Design review of a minibinder against a bacterial ClbS/DfsB family protein

The surface covered by the binder ran from the target's N-terminal tail across a helical face rich in tryptophan and histidine, bordered by loops bearing arginines. The target was a four-helix bundle protein of the ClbS/DfsB family, and the binder was a 74-residue minibinder with four helices. All structures and binding effects here were computed and would need confirming by experiment.

Target sequence: MARATNKEELTEASSVGFQLLLAEIEAIPAAHRGAEFQFEGRDRTIRDVVCHLYEWHKLMLGWYDIGMRGDKPDIPAAGFTWRTTPDLNRELWADHQGTSLEAALELLAQSHQEVHALILRHTDEELFTRKLYAWTGTTSLGAYLVSCTSSHYDWGRKKIKKLSRSGFASAGPIV

Starting binder: DDDDDDFFTDDKYKALKKKLGSSYYKYKKAFVKKQRKKNPNLSDDDASNLFRDFLKSAAMNDDPEEFLSDLFDD

Structure prediction before any mutation:
């Protein structure tokens, strides 16, 4: 799907992207939703993908809170740079190894509403004028919101779809 | 200018662009084609800015090249 370039497109893409992500998960039989992916990577299960999306919502909300006050948020996070994002992601992943899929989906639904509300709060100009806010650098508030909503939901949906196409592993280690 | 990103010194973006080499232009072409289906009047400058934003989105994931390859799946 094309990247949103105005408020109307972003509002729709955020909502539709979230619904398509949920639909992809719901299409997997409940007995298989705990299965490990047959491909390598940090995220081993659907829960891991959902928690990853949730944690990036939390990061976005934190950047927004600090940045819109006129301060400089630590992006992507305190102690990390974009080069060290794999280390950040591993820490975020480790924090959720006790989180059930049901709890993860509830967390994501709540954080989606919070991030989506930011889209609704701002005008088209506030969202898509580049360099309008210092904390967004050479891009826009809307580009950050695209990245943590529709773009990231599309990534998660396609990763989960790959599980459906390649079959299911058992929920645990080799037994 | 397109290579000068003064916001947080975006080393990940520069490293990704270098790693992709000639594939960079294949991904950009695929991205711009999809973007222009929705906005046929998208300027070259705006298309380039949007692709840079898309590449920064890919930096949120551990394997950005897999993220980029999805441009060809649908």
């Amino acid at each position: 799907m094309a990247r949103a370039t105005n408020k109307e497109e972003l509002t729709e893409a955020s909502s539709v992207g979230f619904q398509l992500l949920l639909a992809e998960i719901e299409a997997i039989p409940a007995a298989h939703r705990g299965a490990e992916f047959q491909f390598e990577g940090r995220d081993r299960t659907i829960r891991d993908v959902v928690c990853h999306l949730y944690e990036w919502h939390k990061l976005m909300l934190g950047w927004y809170d600090i940045g819109m006050r006129g301060d400089k948020p630590d992006i992507p996070a305190a102690g990390f740079t974009w080069r060290t994002t794999p280390d950040l992601n591993r820490e975020l992943w480790a924090d959720h190894q006790g989180t059930s899929l049901e709890a993860a989906l509830e967390l994501l639904a709540q954080s989606h509403q919070e991030v989506h509300a930011l889209i609704l709060r701002h005008t088209d100009e506030e969202l898509f004028t580049r360099k309008l806010y210092a904390w967004t650098g050479t891009t826009s508030l809307g580009a950050y919101l695209v990245s943590c909503t529709s773009s990231h939901y599309d990534w998660g949906r396609k990763k989960i779809k790959k599980l459906s196409r390649s079959g299911f592993a058992s929920a645990g280690p080799i037994v | 200018d397109d290579d000068d990103d003064d916001f947080f010194t975006d080393d990940k973006y520069k490293a990704l662009k270098k790693k992709l080499g000639s594939s960079y232009y294949k991904y950009k072409k695929a991205f711009v084609k999809k973007q222009r289906k929705k906005n046929p009047n998208l300027s070259d400058d705006d298309a380039s800015n949007l692709f840079r934003d898309f590449l920064k989105s890919a930096a949120m994931n551990d394997d950005p090249e897999e993220f980029l390859s999805d441009l060809f799946d649908d």

Each round edited the template, meaning the best design up to that point. Edited positions belong to the binder, and the residues they contact belong to the target.

Round 1. F7Q, D10M, M60N and D70Q were likely a major setback, and the template stayed. Met60, on helix 3, had nestled among the target's Trp56, Trp82, Ser147 and His152, while Asp70 lay against Lys158 and the other two positions made little contact. The variant had no reliable pose. A short, polar asparagine plausibly suited that aromatic pocket poorly, though the four edits could not be separated.

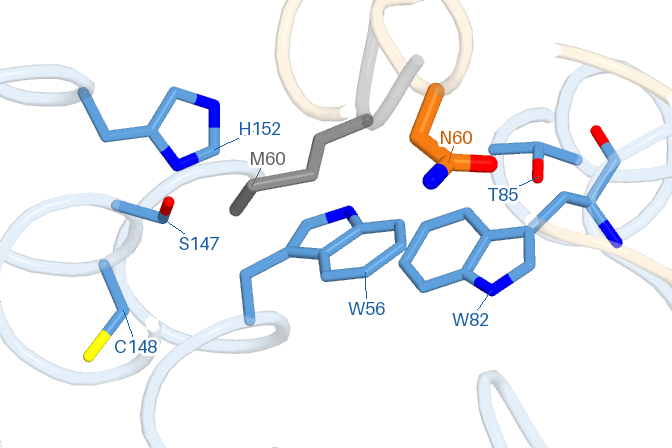
M60N laid onto the earlier pose near Trp56, Trp82 and His152, with the old side chain gray, the new one orange and target residues blue. Throughout, dashed lines are the polar contacts of just the one model drawn; the description keeps to bonds found in a majority of the models.

Round 2. D62T with D70Y presumably made the binder far inferior to the template, and both were dropped. Asp62, in the loop after helix 3, had formed a salt bridge with Arg42 and a hydrogen bond with Asn89. Neither new residue held a steady contact, and the binder shifted, pulling its Lys12 off the target's Trp82 and Arg83. Removing the carboxylate may have released an anchor.

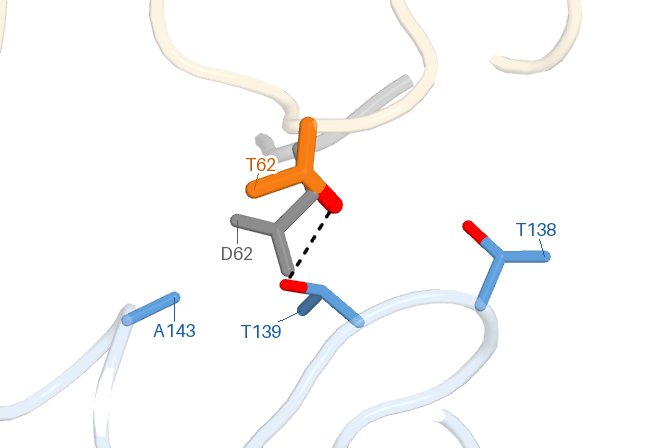
D62T, with the old binder laid onto the new pose, near the target's Thr138, Thr139 and Ala143.

Round 3. The model estimated that D53T with D74N sharply diminished binding, so neither was kept. Asp53, on helix 3, had paired with Arg130, hydrogen-bonded to Thr139 and rested on Ala143. No dependable pose emerged. Since terminal Asp74 had no steady partner, the lost charge at 53 was the likelier cause.

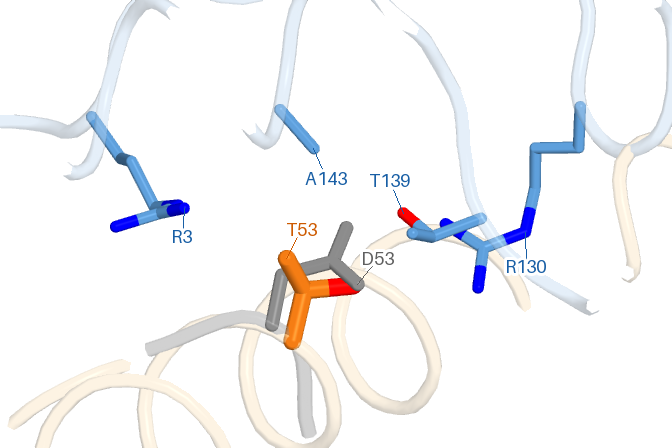
D53T laid onto the earlier pose near the target's Arg3, Arg130, Thr139 and Ala143.

Round 4. With D53E, N61H and F67W, estimated affinity was far below the template's, and the variant was discarded. Loop residue Asn61 had hydrogen-bonded to His52 and His152, and both it and Phe67, on helix 4, had leaned on Trp155. All three replacements were larger and may have crowded the interface, but there was no trustworthy pose to inspect.

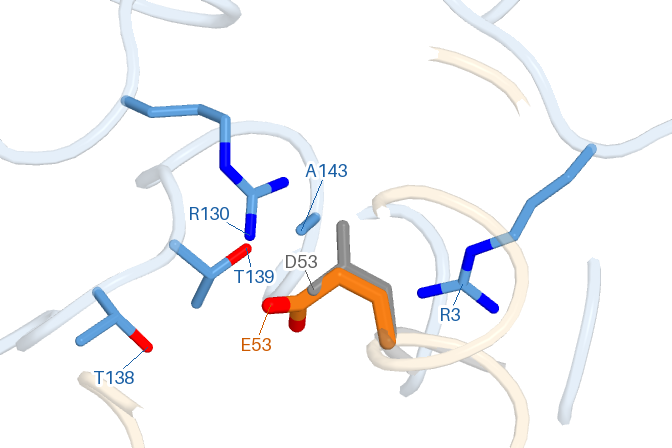
D53E laid onto the earlier pose near the target's Arg3, Arg130 and Thr139.

Round 5. The predicted effect of T9N and K12V was an improvement, and this variant became the template. On helix 1, Val12 kept lysine's contact with Trp82 but left Arg83, while Asn9 only grazed Trp82. The binder's Lys34 also no longer sat close to the target's Lys158. Less repulsion between positive charges may have helped.

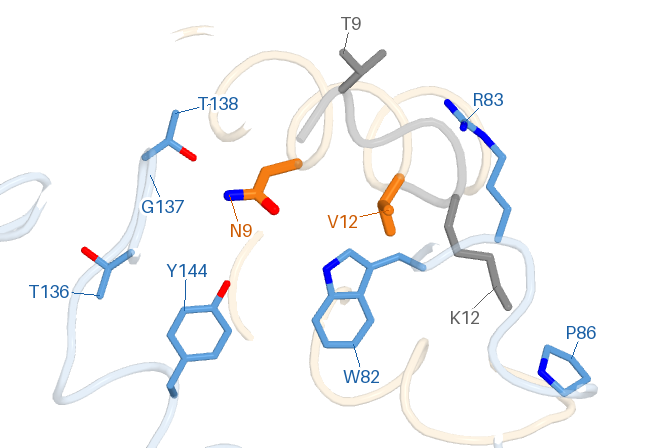
K12V and T9N near the target's Trp82, Arg83 and Tyr144.

Round 6. D53E, D62N and D70E gave a predicted loss of affinity and were set aside. Glu53 kept Thr139 and Ala143 but paired with Arg3 in place of Arg130. Neutral Asn62 lost both Arg42 and Asn89, retaining only Pro86, while Glu70 still lay on Lys158. Even conservative swaps apparently upset the charge pairing.

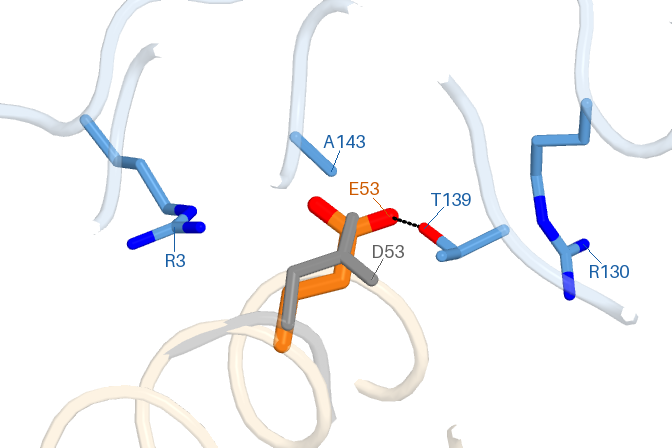
D53E near the target's Arg3, Arg130, Thr139 and Ala143.

Round 7. D2E, F31W, D53S and E66K were probably a severe setback, leaving the template unchanged. The model could not place the variant with confidence. Serine could not reproduce Asp53's salt bridge, tryptophan added bulk where Phe31 of helix 2 had met Arg3, and Lys66 put a positive charge where glutamate had brushed Lys159. Any of these could have contributed.

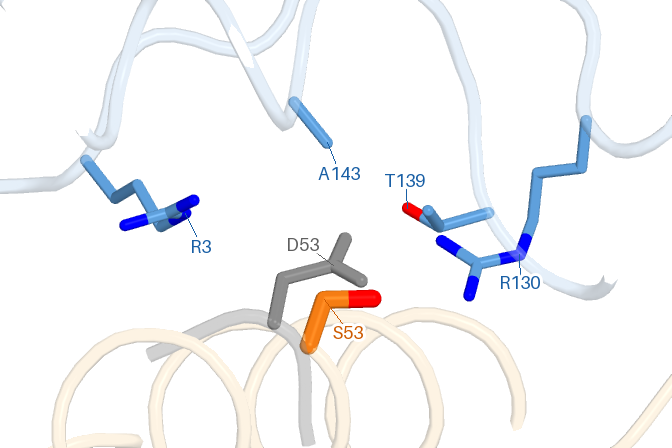
D53S laid onto the earlier pose near the target's Arg3, Arg130 and Thr139.

Round 8. F8T, A15Y, N61V and F67H presumably made a binder superior to the template, and all four were carried forward. Tyr15 reached Arg83 from helix 1, where alanine had touched nothing steadily. His67 preserved the stacking of position 67 against Trp155 and added hydrogen bonds to the side chain and backbone of Ser151. Val61 stayed on Trp155 but gave up a hydrogen bond to His52, and Thr8 lost Trp82. The new contacts seemingly outweighed these losses.

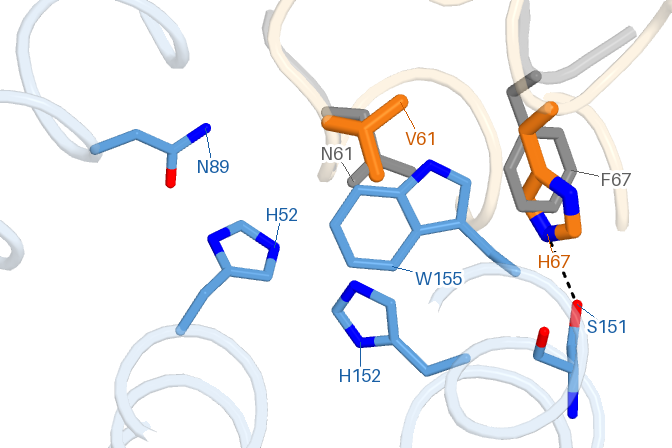
N61V and F67H near the target's His52, Ser151, His152 and Trp155.

Round 9. By the model's estimate, M60F with V61N left binding about the same, and the template stood. Phe60 filled methionine's pocket and also reached Cys148. Asn61 restored hydrogen bonds to His52 and His152, but several were lost elsewhere, including one from the binder's His67 to Ser151. The pocket appeared to accept either large hydrophobic residue.

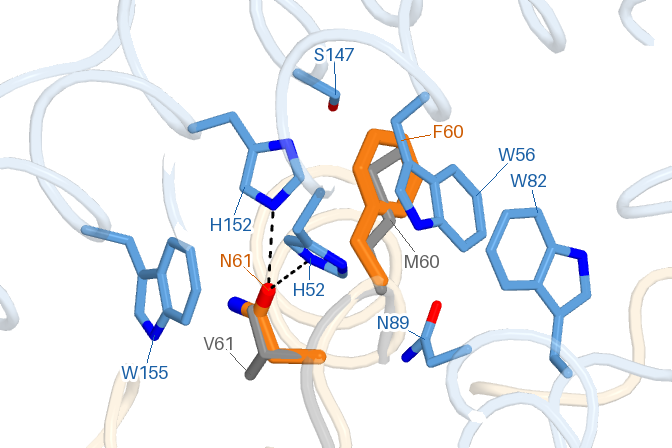
M60F and V61N near the target's His52, Trp56, Trp82, His152 and Trp155.

Round 10. The D11Q and K56L variant had an estimated affinity close to the template's and was not adopted. On helix 3, Leu56 kept lysine's packing against Trp82 and Tyr144, trading a hydrogen bond to Tyr144 for contact with Ser147. Gln11 exchanged a salt bridge with Arg83 for contact with Trp82. Added packing may have offset the lost polar bonds.

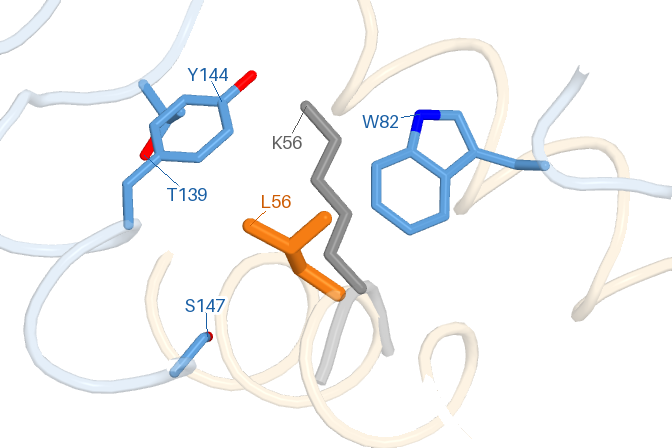
K56L near the target's Trp82, Tyr144 and Ser147.

Round 11. The computed effect of L50F and S69N was neutral, so the template remained. Phe50, on helix 3, rested on Thr5 as leucine had, and position 69 had no steady partner before or after. The larger ring found nothing new to touch.

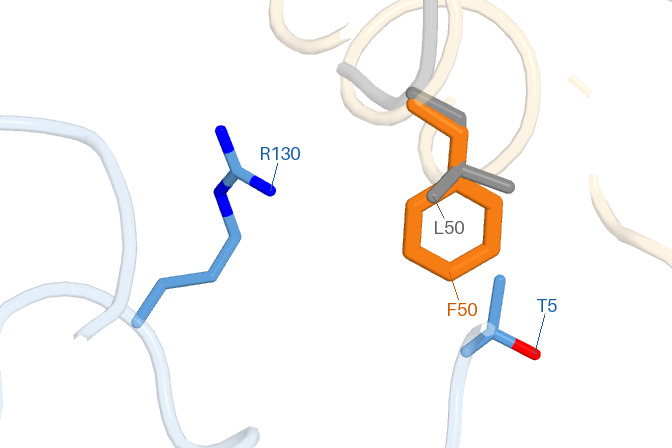
L50F near the target's Thr5 and Arg130.

Round 12. D5G, F7D and V12Y came out at predicted parity and were not retained. Tyr12 spanned Trp82 and Arg83, where valine had reached only Trp82, and positions 5 and 7 stayed clear of the target. The binder's Glu66 lost its bonds to Trp155 and Lys159, perhaps cancelling any gain.

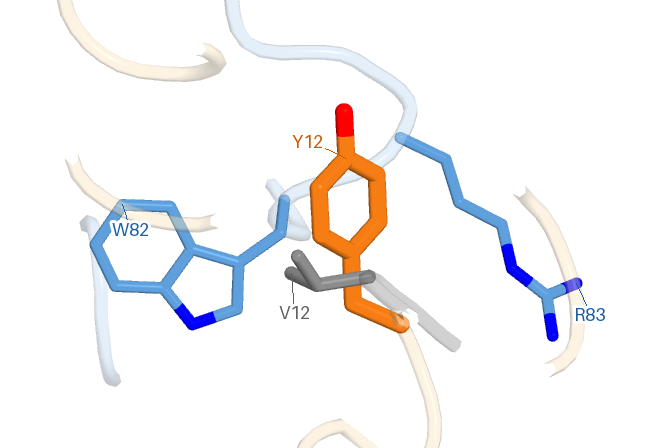
V12Y near the target's Trp82 and Arg83.

Round 13. Y15Q, Q35M and R52L were likely a setback and were rejected. Gln35, on helix 2, had hydrogen-bonded to the backbone of Arg3 and touched Ala2. Methionine, lacking an amide, merely lay against Arg3. Gln15 still met Arg83 and position 52 remained free, so the loosened hold on the target's tail was a plausible cause, as was losing the tyrosine ring.

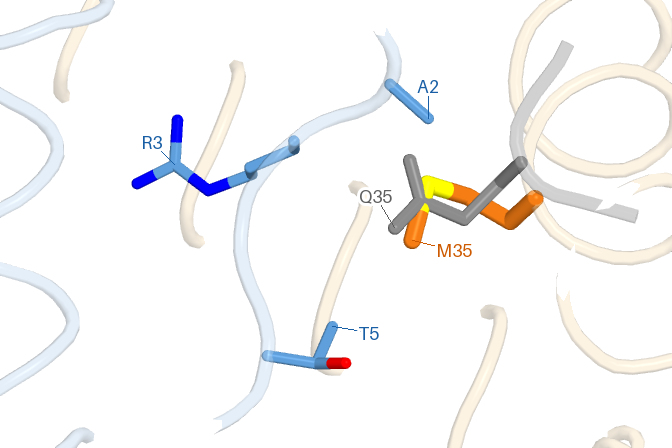
Q35M near the target's Ala2, Arg3 and Thr5.

Round 14. Q35D with A59L presumably left the binder much inferior to the template, which was kept. The shorter Asp35 lost Arg3 and only skimmed Ala2. Leu59, on helix 3, retained the backbone hydrogen bond to Thr85 and gained Trp82, but the binder's Ser57 lost its hydrogen bonds to Arg3 and Ser147. The extra bulk may have nudged that helix out of place.

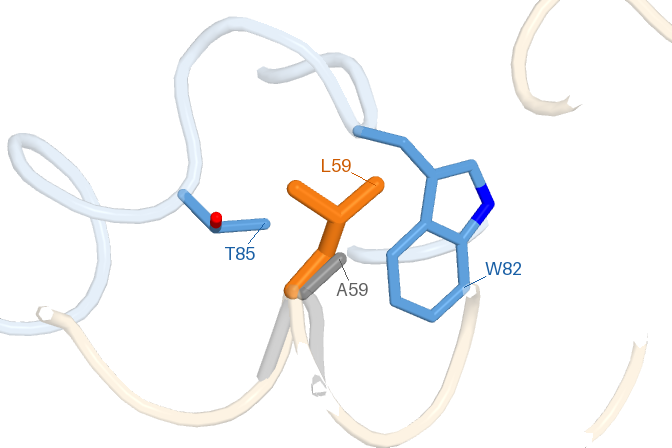
A59L near the target's Trp82 and Thr85.

Round 15. The model estimated that F7Y, R52K, A59P and V61E greatly weakened binding, and none went forward. Pro59 touched Trp82 and Thr85, but its backbone hydrogen bond went to Asn89 instead of Thr85. Glu61 put a charge against Trp155, Tyr7 reached Lys72, and Lys52 found no partner. Proline may have distorted helix 3, since the binder's Asn49 and Ser57 both lost contacts.

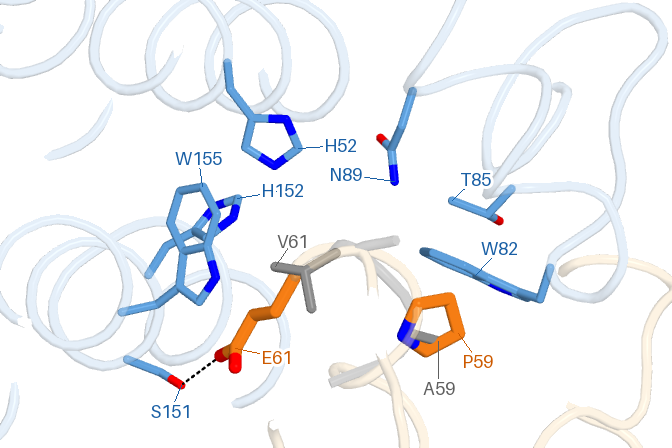
V61E and A59P near the target's Trp82, Thr85, Asn89 and Trp155.

Round 16. With V12Y, K56I and D70T, estimated affinity rose above the template's, and the variant replaced it. Tyr12 again spanned Trp82 and Arg83. Ile56 kept Trp82 but left Tyr144, and the binder's Asn9 now hydrogen-bonded to both. Thr70 stayed on Lys158 while removing a negative charge near the target's Asp154. As Tyr12 had brought no net gain in round 12, the benefit probably depended on its companions.

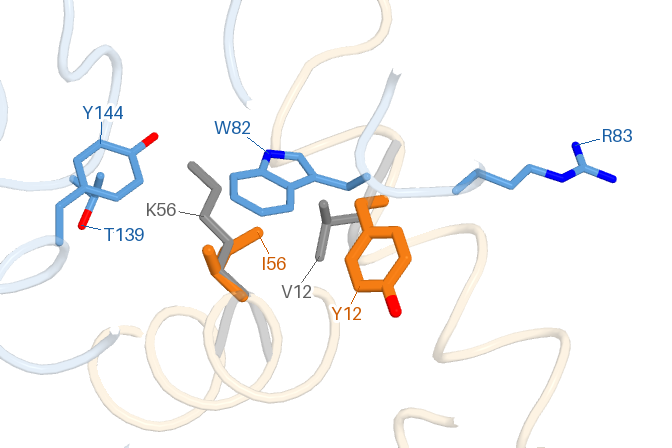
K56I and V12Y near the target's Trp82, Arg83 and Tyr144.

Round 17. The predicted effect of F7D and H67E was neutral, and the template was retained. Asp7 left Thr81 and Arg83 to hydrogen-bond with Thr138. Glu67 lost Ser151 and scarcely reached Trp155, and the binder's Asp62 lost its salt bridge with Arg42. New hydrogen bonds may have compensated, but the contacts did not fully explain the tie.

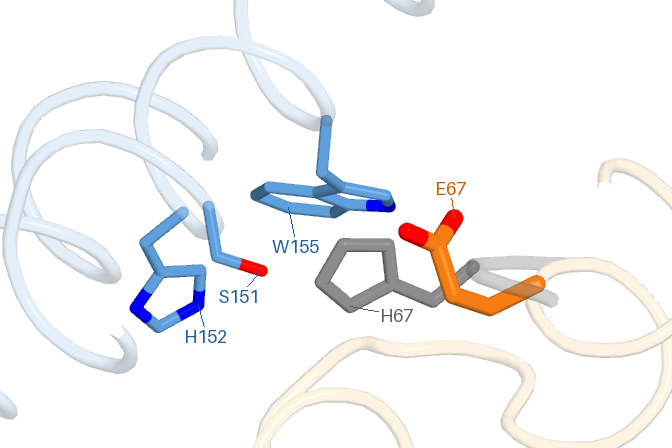
H67E near the target's Ser151, His152 and Trp155.

The best design came from round 16. It carried F8T, T9N, K12Y, A15Y, K56I, N61V, F67H and D70T, and was predicted to bind far better than the start, with a confidently modelled interface.

Final binder: DDDDDDFTNDDYYKYLKKKLGSSYYKYKKAFVKKQRKKNPNLSDDDASNLFRDFLISAAMVDDPEEHLSTLFDD

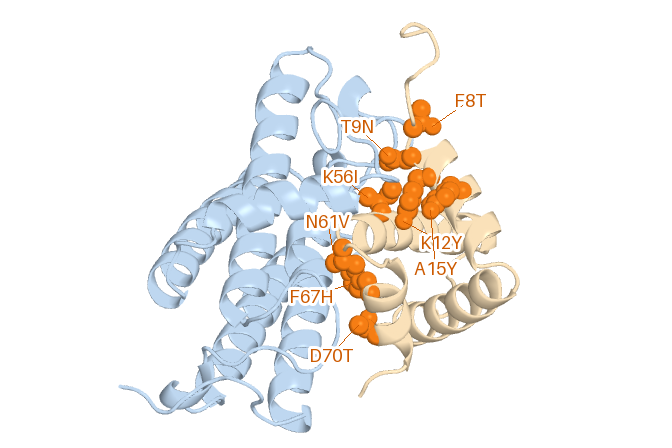
The final complex, with the target pale blue, the binder pale orange and side chains that differ from the start as orange spheres.

No edit was tested alone, so the preferences at each position are inferences. At the centre, the predictions favored methionine or phenylalanine at binder position 60, in the pocket formed by the target's Trp56, Trp82 and His152. Around it they favored Asp53 facing Arg130, Asp62 facing Arg42, Gln35 on the backbone of Arg3, and a small alanine at 59. Every variant that replaced one of those four fared worse.

The edges were more permissive. The best predicted combination set binder Asn9, Tyr12, Tyr15 and Ile56 around the target's Trp82 and Arg83, Val61 and His67 on Trp155, and neutral Thr70 near Asp154. The predictions argued against a small polar residue at 60, leucine or proline at 59, and changing the length or charge of the two anchoring aspartates.